The target was a putative regulator of sigma factor from Actinomycetes, possibly a single domain of it: MVSTEAVADPFVHPALFYRDDEDYLAGTLPFVLDGLRAAEPVAVAVPGANLRLLRTALGRDGERVRFLDMAEAGRNPGRIIPTVLRDFADRHPGGRVRIIGEPVWAGRTAAEYGPCVQHEALINLAFTGRAVTILCPYDTGGLDTDALADAWLTHPVVIEDGR

The starting binder was a nanobody of 125 residues: EVQLVESGGGLVQPGGSLRLSCAASGVTLSNYIFGWFRQAPGKGREFVATHQIFGTIGRTNYADSVKGRFTISRDNAGNSVYLQMNSLRAEDTAVYYCLFHQFYRDPDEDPQRYWGQGTQVTVSS

The two are predicted to dock like this:
């Protein structure tokens, strides 16, 4: 029997489209701070420039956040789910976990990019039924329109311009 | 070589219906994403709908602006994808594009993205 009412999946996987540092912080900073206020574990795995930007904006609150440079931790996009995302989520089984994951940036090589799209699509399967929120920033100024189209395909919700 | 050909566009009055087809040749039916996008004059490309298969698990999603009115489906052979568009409105006027991503079991393989040529949909009273 097919359920007539869909049970709300606790997994949340929005994309954040940002134009500049202001948009980036407008979308990411409240996400982190709300998680910390709710005593939810928070990880941030983003490329180095955005990592420094967010760490600086968080100040002392950043001491409660797990930071990873995605250019290092996500060098092989096929390893991001097990070694970054699931590793963090599995360490905190008792409640909602918040992760900012930016695996797609303008500096990715063409060889790396395709696996990133597969990674983003597979997240939706890997975390079904999990109380995990993964916010994925996408740089609208640096990424081409095909990359942004792919983000729409792999994310149930897209947040535009930092809001 | 993978090729996508859209068809089924045309002129229709508000409240009418159209069924778009995207015929794919040279595709593998294992792990893939099909998508529909549209582009109105002077605007950027807008997501419409997606249908995705990974192994035995499928995912379908729609833009909020078309939920309840549009339905994405595929034929049993998996080489064609359809977009049934009901209750059409003037703001649905656009060129509609089909997109196909083919993925591999090895995540280090370089997946291929393919776009169709587009088909015009015009909703006018």
């Amino acid at each position: 029997m097919v359920s007539t009412e869909a049970v709300a999946d606790p997994f949340v996987h929005p994309a954040l489209f940002y134009r500049d540092d202001e948009d980036y912080l407008a979308g990411t900073l409240p996400f982190v701070l709300d998680g910390l206020r709710a005593a939810e574990p928070v990880a941030v795995a983003v490329p180095g420039a955005n990592l420094r930007l967010l760490r600086t904006a968080l100040g002392r609150d950043g001491e409660r956040v797990r930071f990873l440079d995605m250019a290092e931790a996500g060098r092989n996009p096929g390893r991001i789910i097990p070694t970054v995302l699931r590793d963090f989520a599995d360490r905190h089984p008792g409640g909602r976990v918040r992760i900012i994951g930016e695996p797609v940036w303008a500096g990715r090589t063409a060889a790396e990019y395709g696996p990133c799209v597969q990674h983003e699509a597979l997240i939706n399967l890997a975390f079904t039924g999990r109380a995990v929120t993964i916010l994925c920033p996408y740089d609208t100024g640096g990424l081409d329109t095909d990359a942004l189209a792919d983000a729409w395909l792999t994310h149930p919700v897209v947040i535009e311009d930092g809001r | 070589e993978v090729q996508l050909v859209e068809s089924g566009g045309g002129l229709v009055q508000p409240g009418g219906s159209l069924r778009l087809s995207c015929a794919a040749s040279g595709v593998t039916l294992s792990n893939y994403i099909f998508g529909w996008f549209r582009q109105a004059p002077g605007k950027g490309r807008e997501f419409v709908a997606t249908h995705q298969i990974f192994g035995t698990i499928g995912r379908t999603n729609y833009a909020d602006s078309v939920k309840g009115r549009f339905t994405i489906s595929r034929d049993n052979a998996g080489n064609s994808v359809y977009l049934q568009m009901n209750s059409l409105r003037a703001e649905d006027t656009a060129v509609y594009y089909c997109l196909f991503h083919q993925f591999y079991r090895d995540p280090d393989e370089d997946p291929q993205r393919y776009w169709g040529q587009g088909t015009q949909v015009t909703v006018s009273s």

The site was largely helical, with the target's Val117, Gln118, Ala121 and Leu125 on one side and its Asp146, Asp150, Trp152 and Leu153 on the other. The nanobody met it with its three CDR loops and several framework residues. Numbering runs sequentially along each chain and follows no antibody scheme. All structures and changes in binding were computed, and none was checked by measurement. Each mutant was compared with the parent, the best design up to that point.

We begin in CDR3 with E109A/D110N. Neither acidic residue had made lasting contact with the target. It seemed from the prediction that the pair left affinity higher, and this mutant became the parent. Ala109 grazed the target's Pro115, Asn110 brushed its Ala110, Ala111, Gly114 and Pro115, and the binder's Pro111 reached Gln118. Shedding negative charge may have eased the approach to an acidic target, though neither mutation can be credited alone.

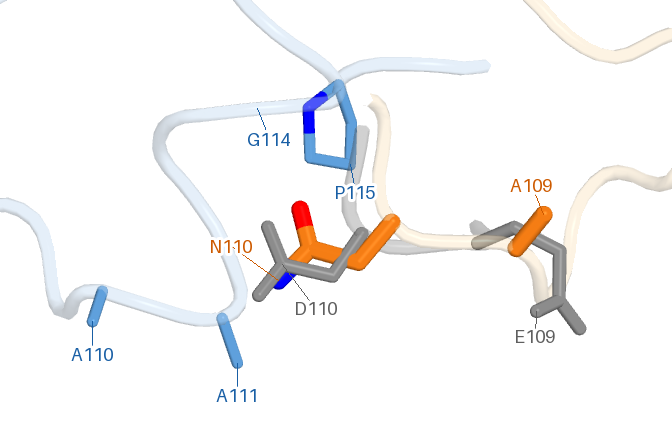
E109A/D110N beside the target's Ala110, Ala111, Gly114 and Pro115, with old side chains gray, new ones orange and target residues blue. These views use one predicted model apiece and draw its polar contacts as dashes; the text goes by what most predictions agree on, which may be fewer bonds.

H101M changed a CDR3 histidine that lay against the target's Val117 and Asp150 and hydrogen-bonded to the latter. Once it was made, the modelled interaction was severely undermined. Methionine only skimmed Val117, Asp150 and Leu153, while the binder's Arg45 and Pro111 also lost contacts. A hydrogen bond had apparently been given up without snug packing in return.

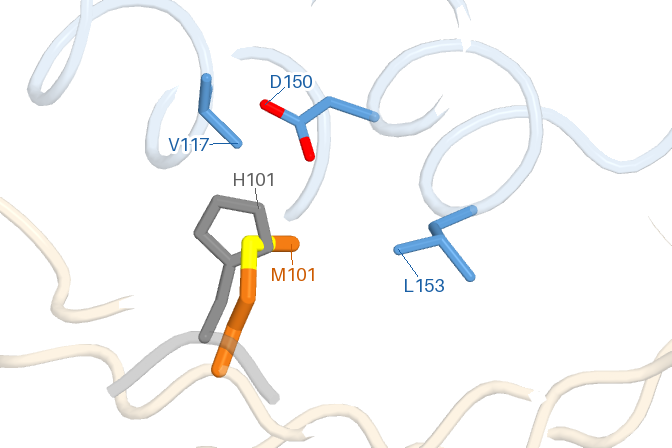
H101M with the target's Val117, Asp150 and Leu153.

I33Y/R113L altered a CDR1 isoleucine resting on the target's Leu153 and a CDR3 arginine forming salt bridges with Asp146 and Asp150. Were the binder to take on both, the prediction ran, the result would be a large loss of binding. The pose shifted, with Tyr33 touching Ala121, Leu153 and Thr154 and hydrogen-bonding to Asn124. Leu113 met Asp146 but could not pair with its charge, and the binder's Arg45 lost its salt bridge too. The lost charge pairs probably outweighed the gains, although the tyrosine's bulk may have contributed.

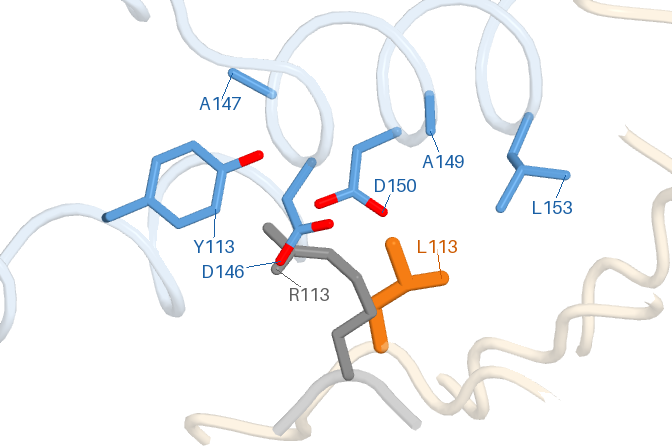
R113L with the target's Asp146, Ala149, Asp150 and Leu153.

The L99F mutant replaced a CDR3 leucine that also sat against the target's Leu153. It was predicted to be by far the weaker binder. No reliable placement emerged, so there were no contacts to read, but a rigid ring may have been too large for the space.

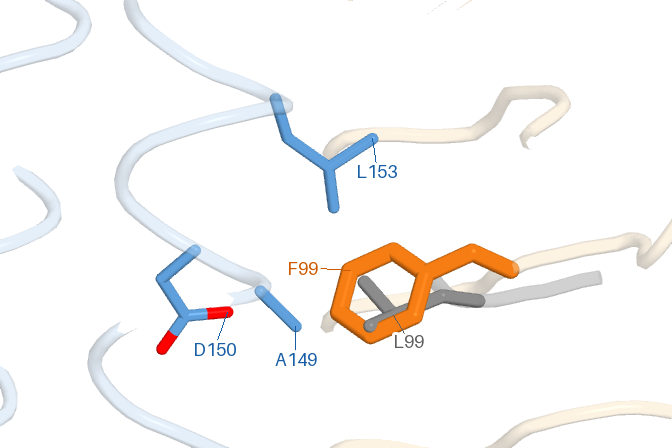
L99F near the target's Ala149, Asp150 and Leu153.

R59L changed a CDR2 arginine that, in this parent, only grazed the target's Asn124 and Leu125. It was computed to be about neutral for binding, and the parent stayed. Leucine settled more closely against both residues, but that extra packing evidently counted for little.

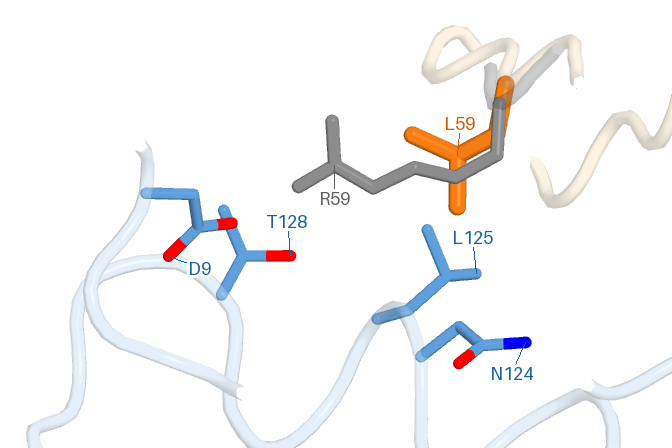
R59L with the target's Asp9, Asn124, Leu125 and Thr128.

R113Y returned to the arginine bridging the target's Asp146 and Asp150, this time alone. It appeared to leave predicted affinity far lower. The mutant could not be placed with confidence. Tyrosine can donate a hydrogen bond, but it lacks the positive charge that most likely suited these aspartates.

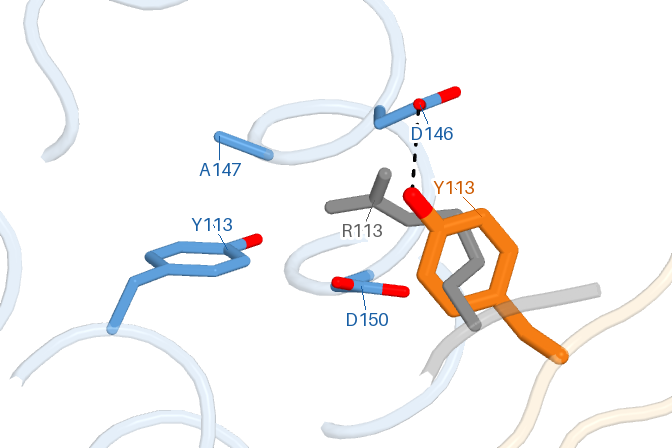
R113Y near the target's Tyr113, Asp146, Ala147 and Asp150.

Next came Q52H/Y104D. Gln52 in CDR2 touched the target's Ala121 and hydrogen-bonded to its backbone, while Tyr104 in CDR3 bonded through its own backbone to Gln118. With both mutations made, the computed interaction was weakened. His52 bonded to the backbone of Leu153 instead, Asp104 kept no stable contact, and the binder's Pro111 left Pro115. Either the redirected bond or the new negative charge could have been responsible.

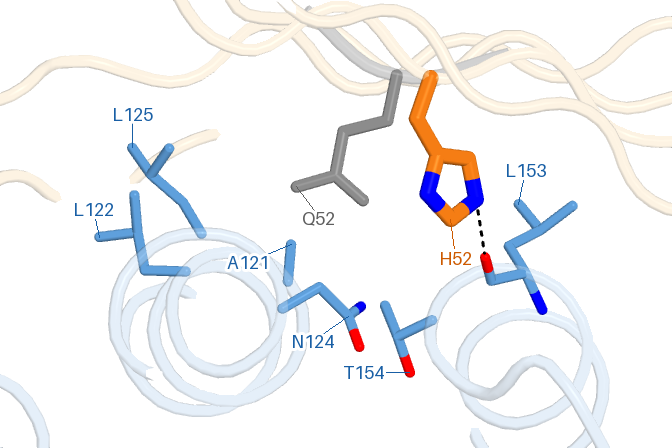
Q52H with the target's Ala121, Asn124, Leu153 and Thr154.

F103N replaced a CDR3 ring lying across the target's Val117, Gln118 and Ala121. For a binder taking it on, the expected result was a heavy loss of binding. Asparagine made only glancing contact with Gln118, and a new contact between the binder's Ile33 and Ala121 did not compensate. A small polar group presumably left this mostly nonpolar patch uncovered.

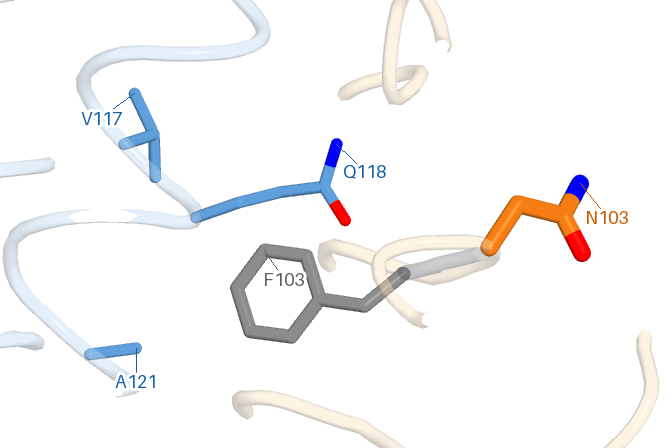
F103N with the target's Val117, Gln118 and Ala121.

The Q52H/L99M mutant changed the glutamine bonded to the target's Ala121 backbone and the leucine against its Leu153. It was modelled as much the weaker binder. His52 again bonded to the Leu153 backbone, and Met99 reached Ala149 as well as Leu153. Those contacts did not explain so large a drop. Histidine had now appeared in two weaker mutants, but never by itself.

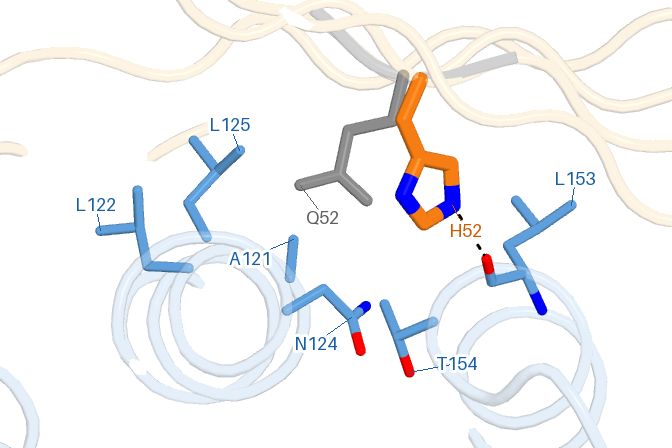
Q52H among the target's Ala121, Leu122, Leu125 and Leu153.

F103V put a small hydrophobic residue in place of the ring covering the target's Val117, Gln118 and Ala121. It was predicted to be unfavorable for binding, though less so than asparagine. Valine touched Gln118 and Leu122 but left Val117 and Ala121, and the binder's Pro107 picked up Gly78. Together, the two mutants suggested that both nonpolar character and size mattered here.

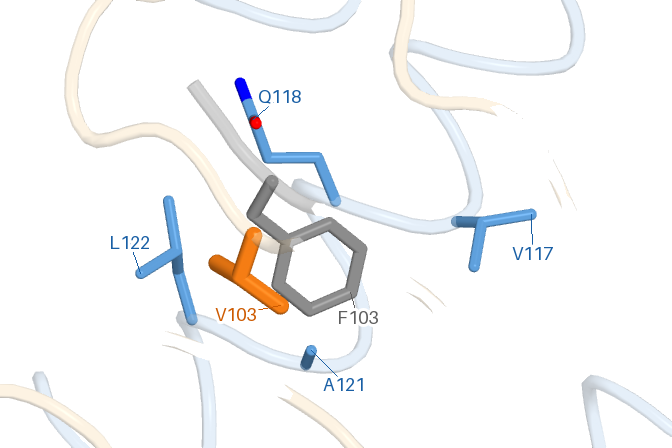
F103V with the target's Val117, Gln118, Ala121 and Leu122.

P111L changed a CDR3 proline nestled against the target's Gly114, Pro115 and Gln118. It seemed, in the model, to leave affinity lower. Leucine kept only Gly114, and the binder's His101 lost touch with Val117. Proline's compact ring probably fitted the helix surface while holding the loop in shape.

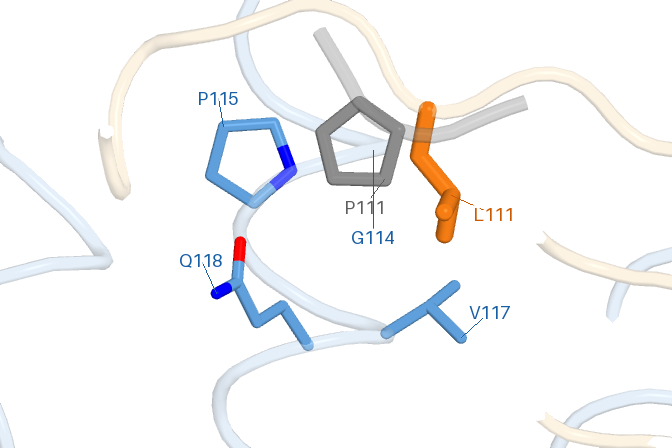
P111L with the target's Gly114, Pro115, Val117 and Gln118.

T50I/R113E combined mutations at a CDR2 threonine that just brushed the target's Leu153 and at the arginine paired with Asp146 and Asp150. Once they were made, the predicted interaction was badly undermined. No dependable pose was found. Glutamate would be expected to repel the aspartates, consistent with the other replacements of Arg113, while the isoleucine's part remained unknown.

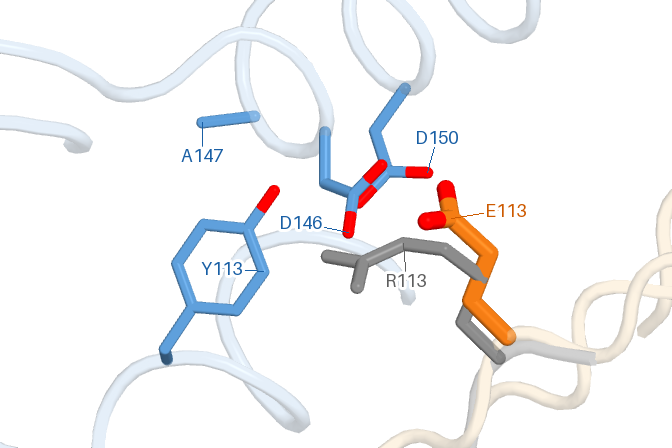
R113E near the target's Asp146 and Asp150, with the mutant laid onto the parent's pose.

L99W/A109V enlarged the leucine against the target's Leu153 and the alanine grazing its Pro115. Were the binder to carry both, the calculation indicated, much of its binding would be lost. Again the arrangement was uncertain. Tryptophan may have crowded the site as phenylalanine seemed to, though the valine was not tested separately.

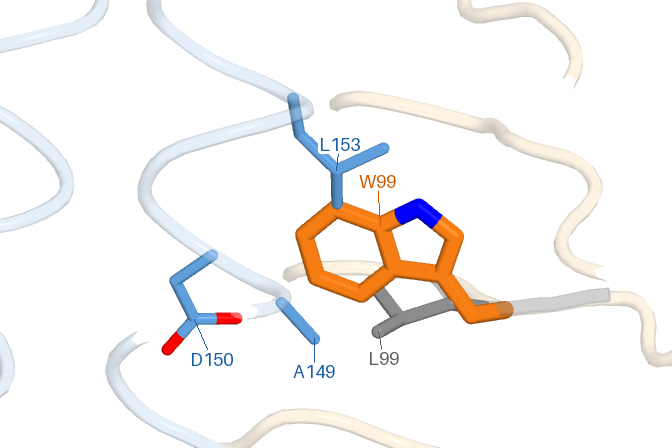
L99W near the target's Ala149, Asp150 and Leu153, with the mutant laid onto the parent's pose.

The I33A mutant trimmed the CDR1 isoleucine that rested on the target's Leu153. It was predicted to be the stronger binder and became the parent. Alanine still touched Leu153, but the pose shifted. The binder's Gln52 now hydrogen-bonded to the backbones of Trp152 and His155, and its Phe54 gained Asn124. In exchange, its Phe47 left Leu153, Ile57 left Leu125 and His101 left Val117. Removing bulk seems to have let the nanobody settle into a better fit.

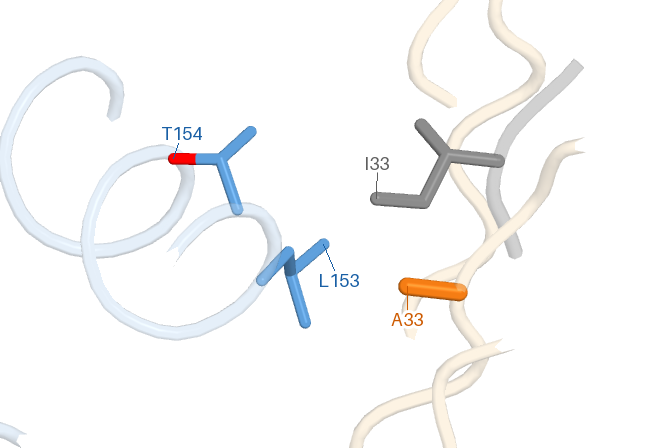
I33A with the target's Leu153 and Thr154.

F54L changed the CDR2 ring now spanning the target's Ala121, Asn124 and Leu125. It was computed to be unfavorable for binding. Leucine retained only Asn124, and the binder's Gln52 lost its bond to the Trp152 backbone. The broad ring probably both covered the helix and steadied its neighbor.

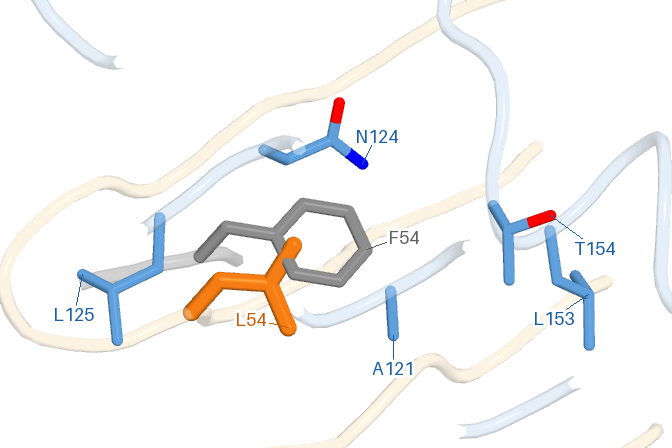
F54L with the target's Ala121, Asn124, Leu125 and Leu153.

F54W/F103L changed that same ring along with Phe103, which in this pose touched the target's Val117, Ala121 and Thr154. The pair appeared to leave modelled affinity lower. Trp54 lay against Leu122 and Leu125, having left Ala121 and Asn124, and Leu103 kept only Ala121. Phenylalanine's shape may have suited both positions better, but the cost could not be divided between them.

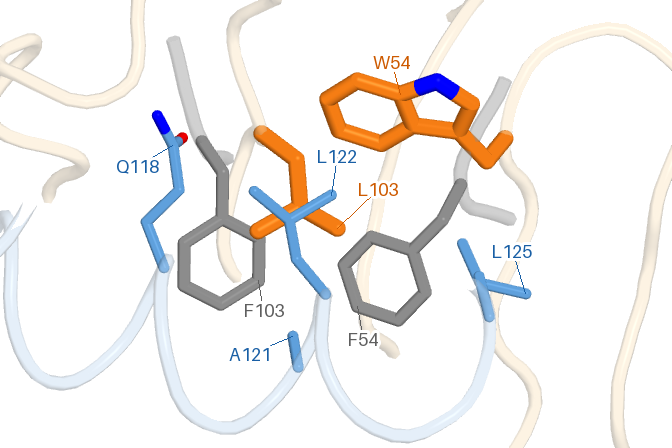
F54W/F103L with the target's Gln118, Ala121, Leu122 and Leu125, the parent laid onto the new pose.

G55T/N110R altered two lightly engaged residues, a CDR2 glycine near the target's Leu125 and the CDR3 asparagine near its Gly114 and Pro115. With these made, the predicted interaction was preserved much as in the parent, which was kept. Thr55 met Asn124, and the binder's Thr56 hydrogen-bonded to Asp9. However, Arg110 found no lasting partner and the binder's Pro107 left Gly78, so gains and losses may have cancelled.

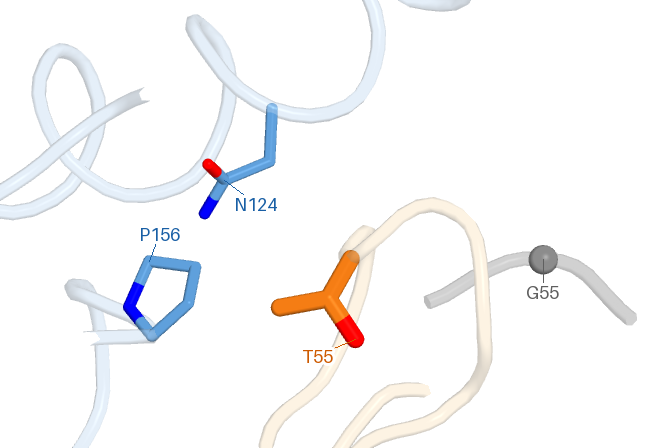
G55T with the target's Asn124 and Pro156, the parent laid onto the new pose.

H101M was then made in the parent carrying Ala33, where the histidine hydrogen-bonded to the target's Asp150 and touched both it and Leu153. Were the binder to take it on here, the predicted result would be an improvement in binding, so it was carried forward. Methionine now sat firmly against Asp150 and Leu153, which it had only skimmed before. The binder's Phe103 lost Val117, and its Arg113 and Trp115 lost their bonds to Asp146, so contacts explained the gain only partly. Yet the two parents differed only at position 33, suggesting that the shifted pose had given methionine a place to fit.

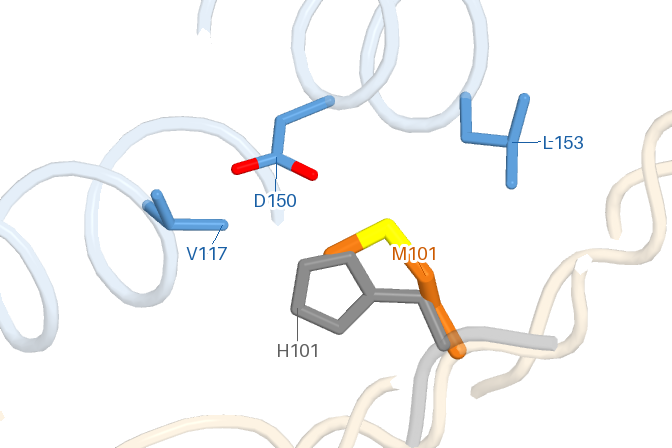
H101M in the Ala33 parent, with the target's Val117, Asp150 and Leu153.

That mutant, I33A/H101M/E109A/D110N relative to the start, was the best design overall. It had a confidently modelled interface and was predicted to bind far better than the starting nanobody.

Its sequence was: EVQLVESGGGLVQPGGSLRLSCAASGVTLSNYAFGWFRQAPGKGREFVATHQIFGTIGRTNYADSVKGRFTISRDNAGNSVYLQMNSLRAEDTAVYYCLFMQFYRDPDANPQRYWGQGTQVTVSS

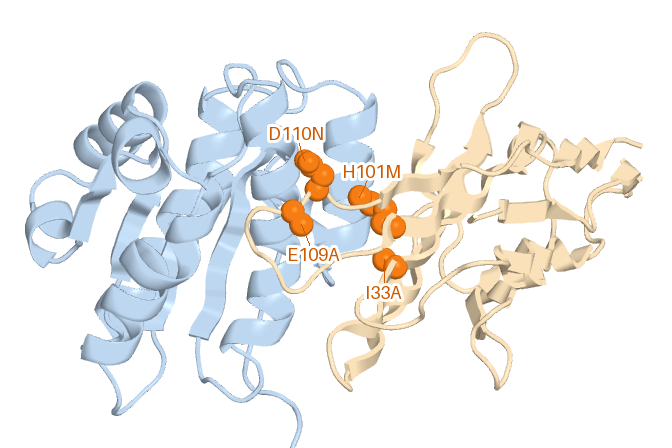
The whole final complex, with the target pale blue, the binder pale orange and side chains that differ from the start as orange spheres.

What, then, did the predictions favor against this target? Around its Leu153 they favored nonpolar binder side chains of modest size: alanine at 33, leucine at 99 and, only with Ala33 in place, methionine at 101. Framework residues Phe37, Phe47 and Trp115, never varied, covered the adjoining Ala149 and Trp152. Opposite the target's Asp146 and Asp150 they favored positive charge, with Arg113 retained and the untested Arg45 alongside.

Along the target's other helical stretch, the preferred binder residues were phenylalanine at 54 and 103 and proline at 111, with neutral residues at 109 and 110 in place of the acidic pair. Glutamine at 52 supplied hydrogen bonds to the target's backbone, while positions 55 and 59 seemed more tolerant in the parents tested. The predictions argued against aromatic bulk at 99, losing the charge at 113 and shrinking either phenylalanine. They also cautioned against assuming that a mutation would behave the same way once the pose had moved.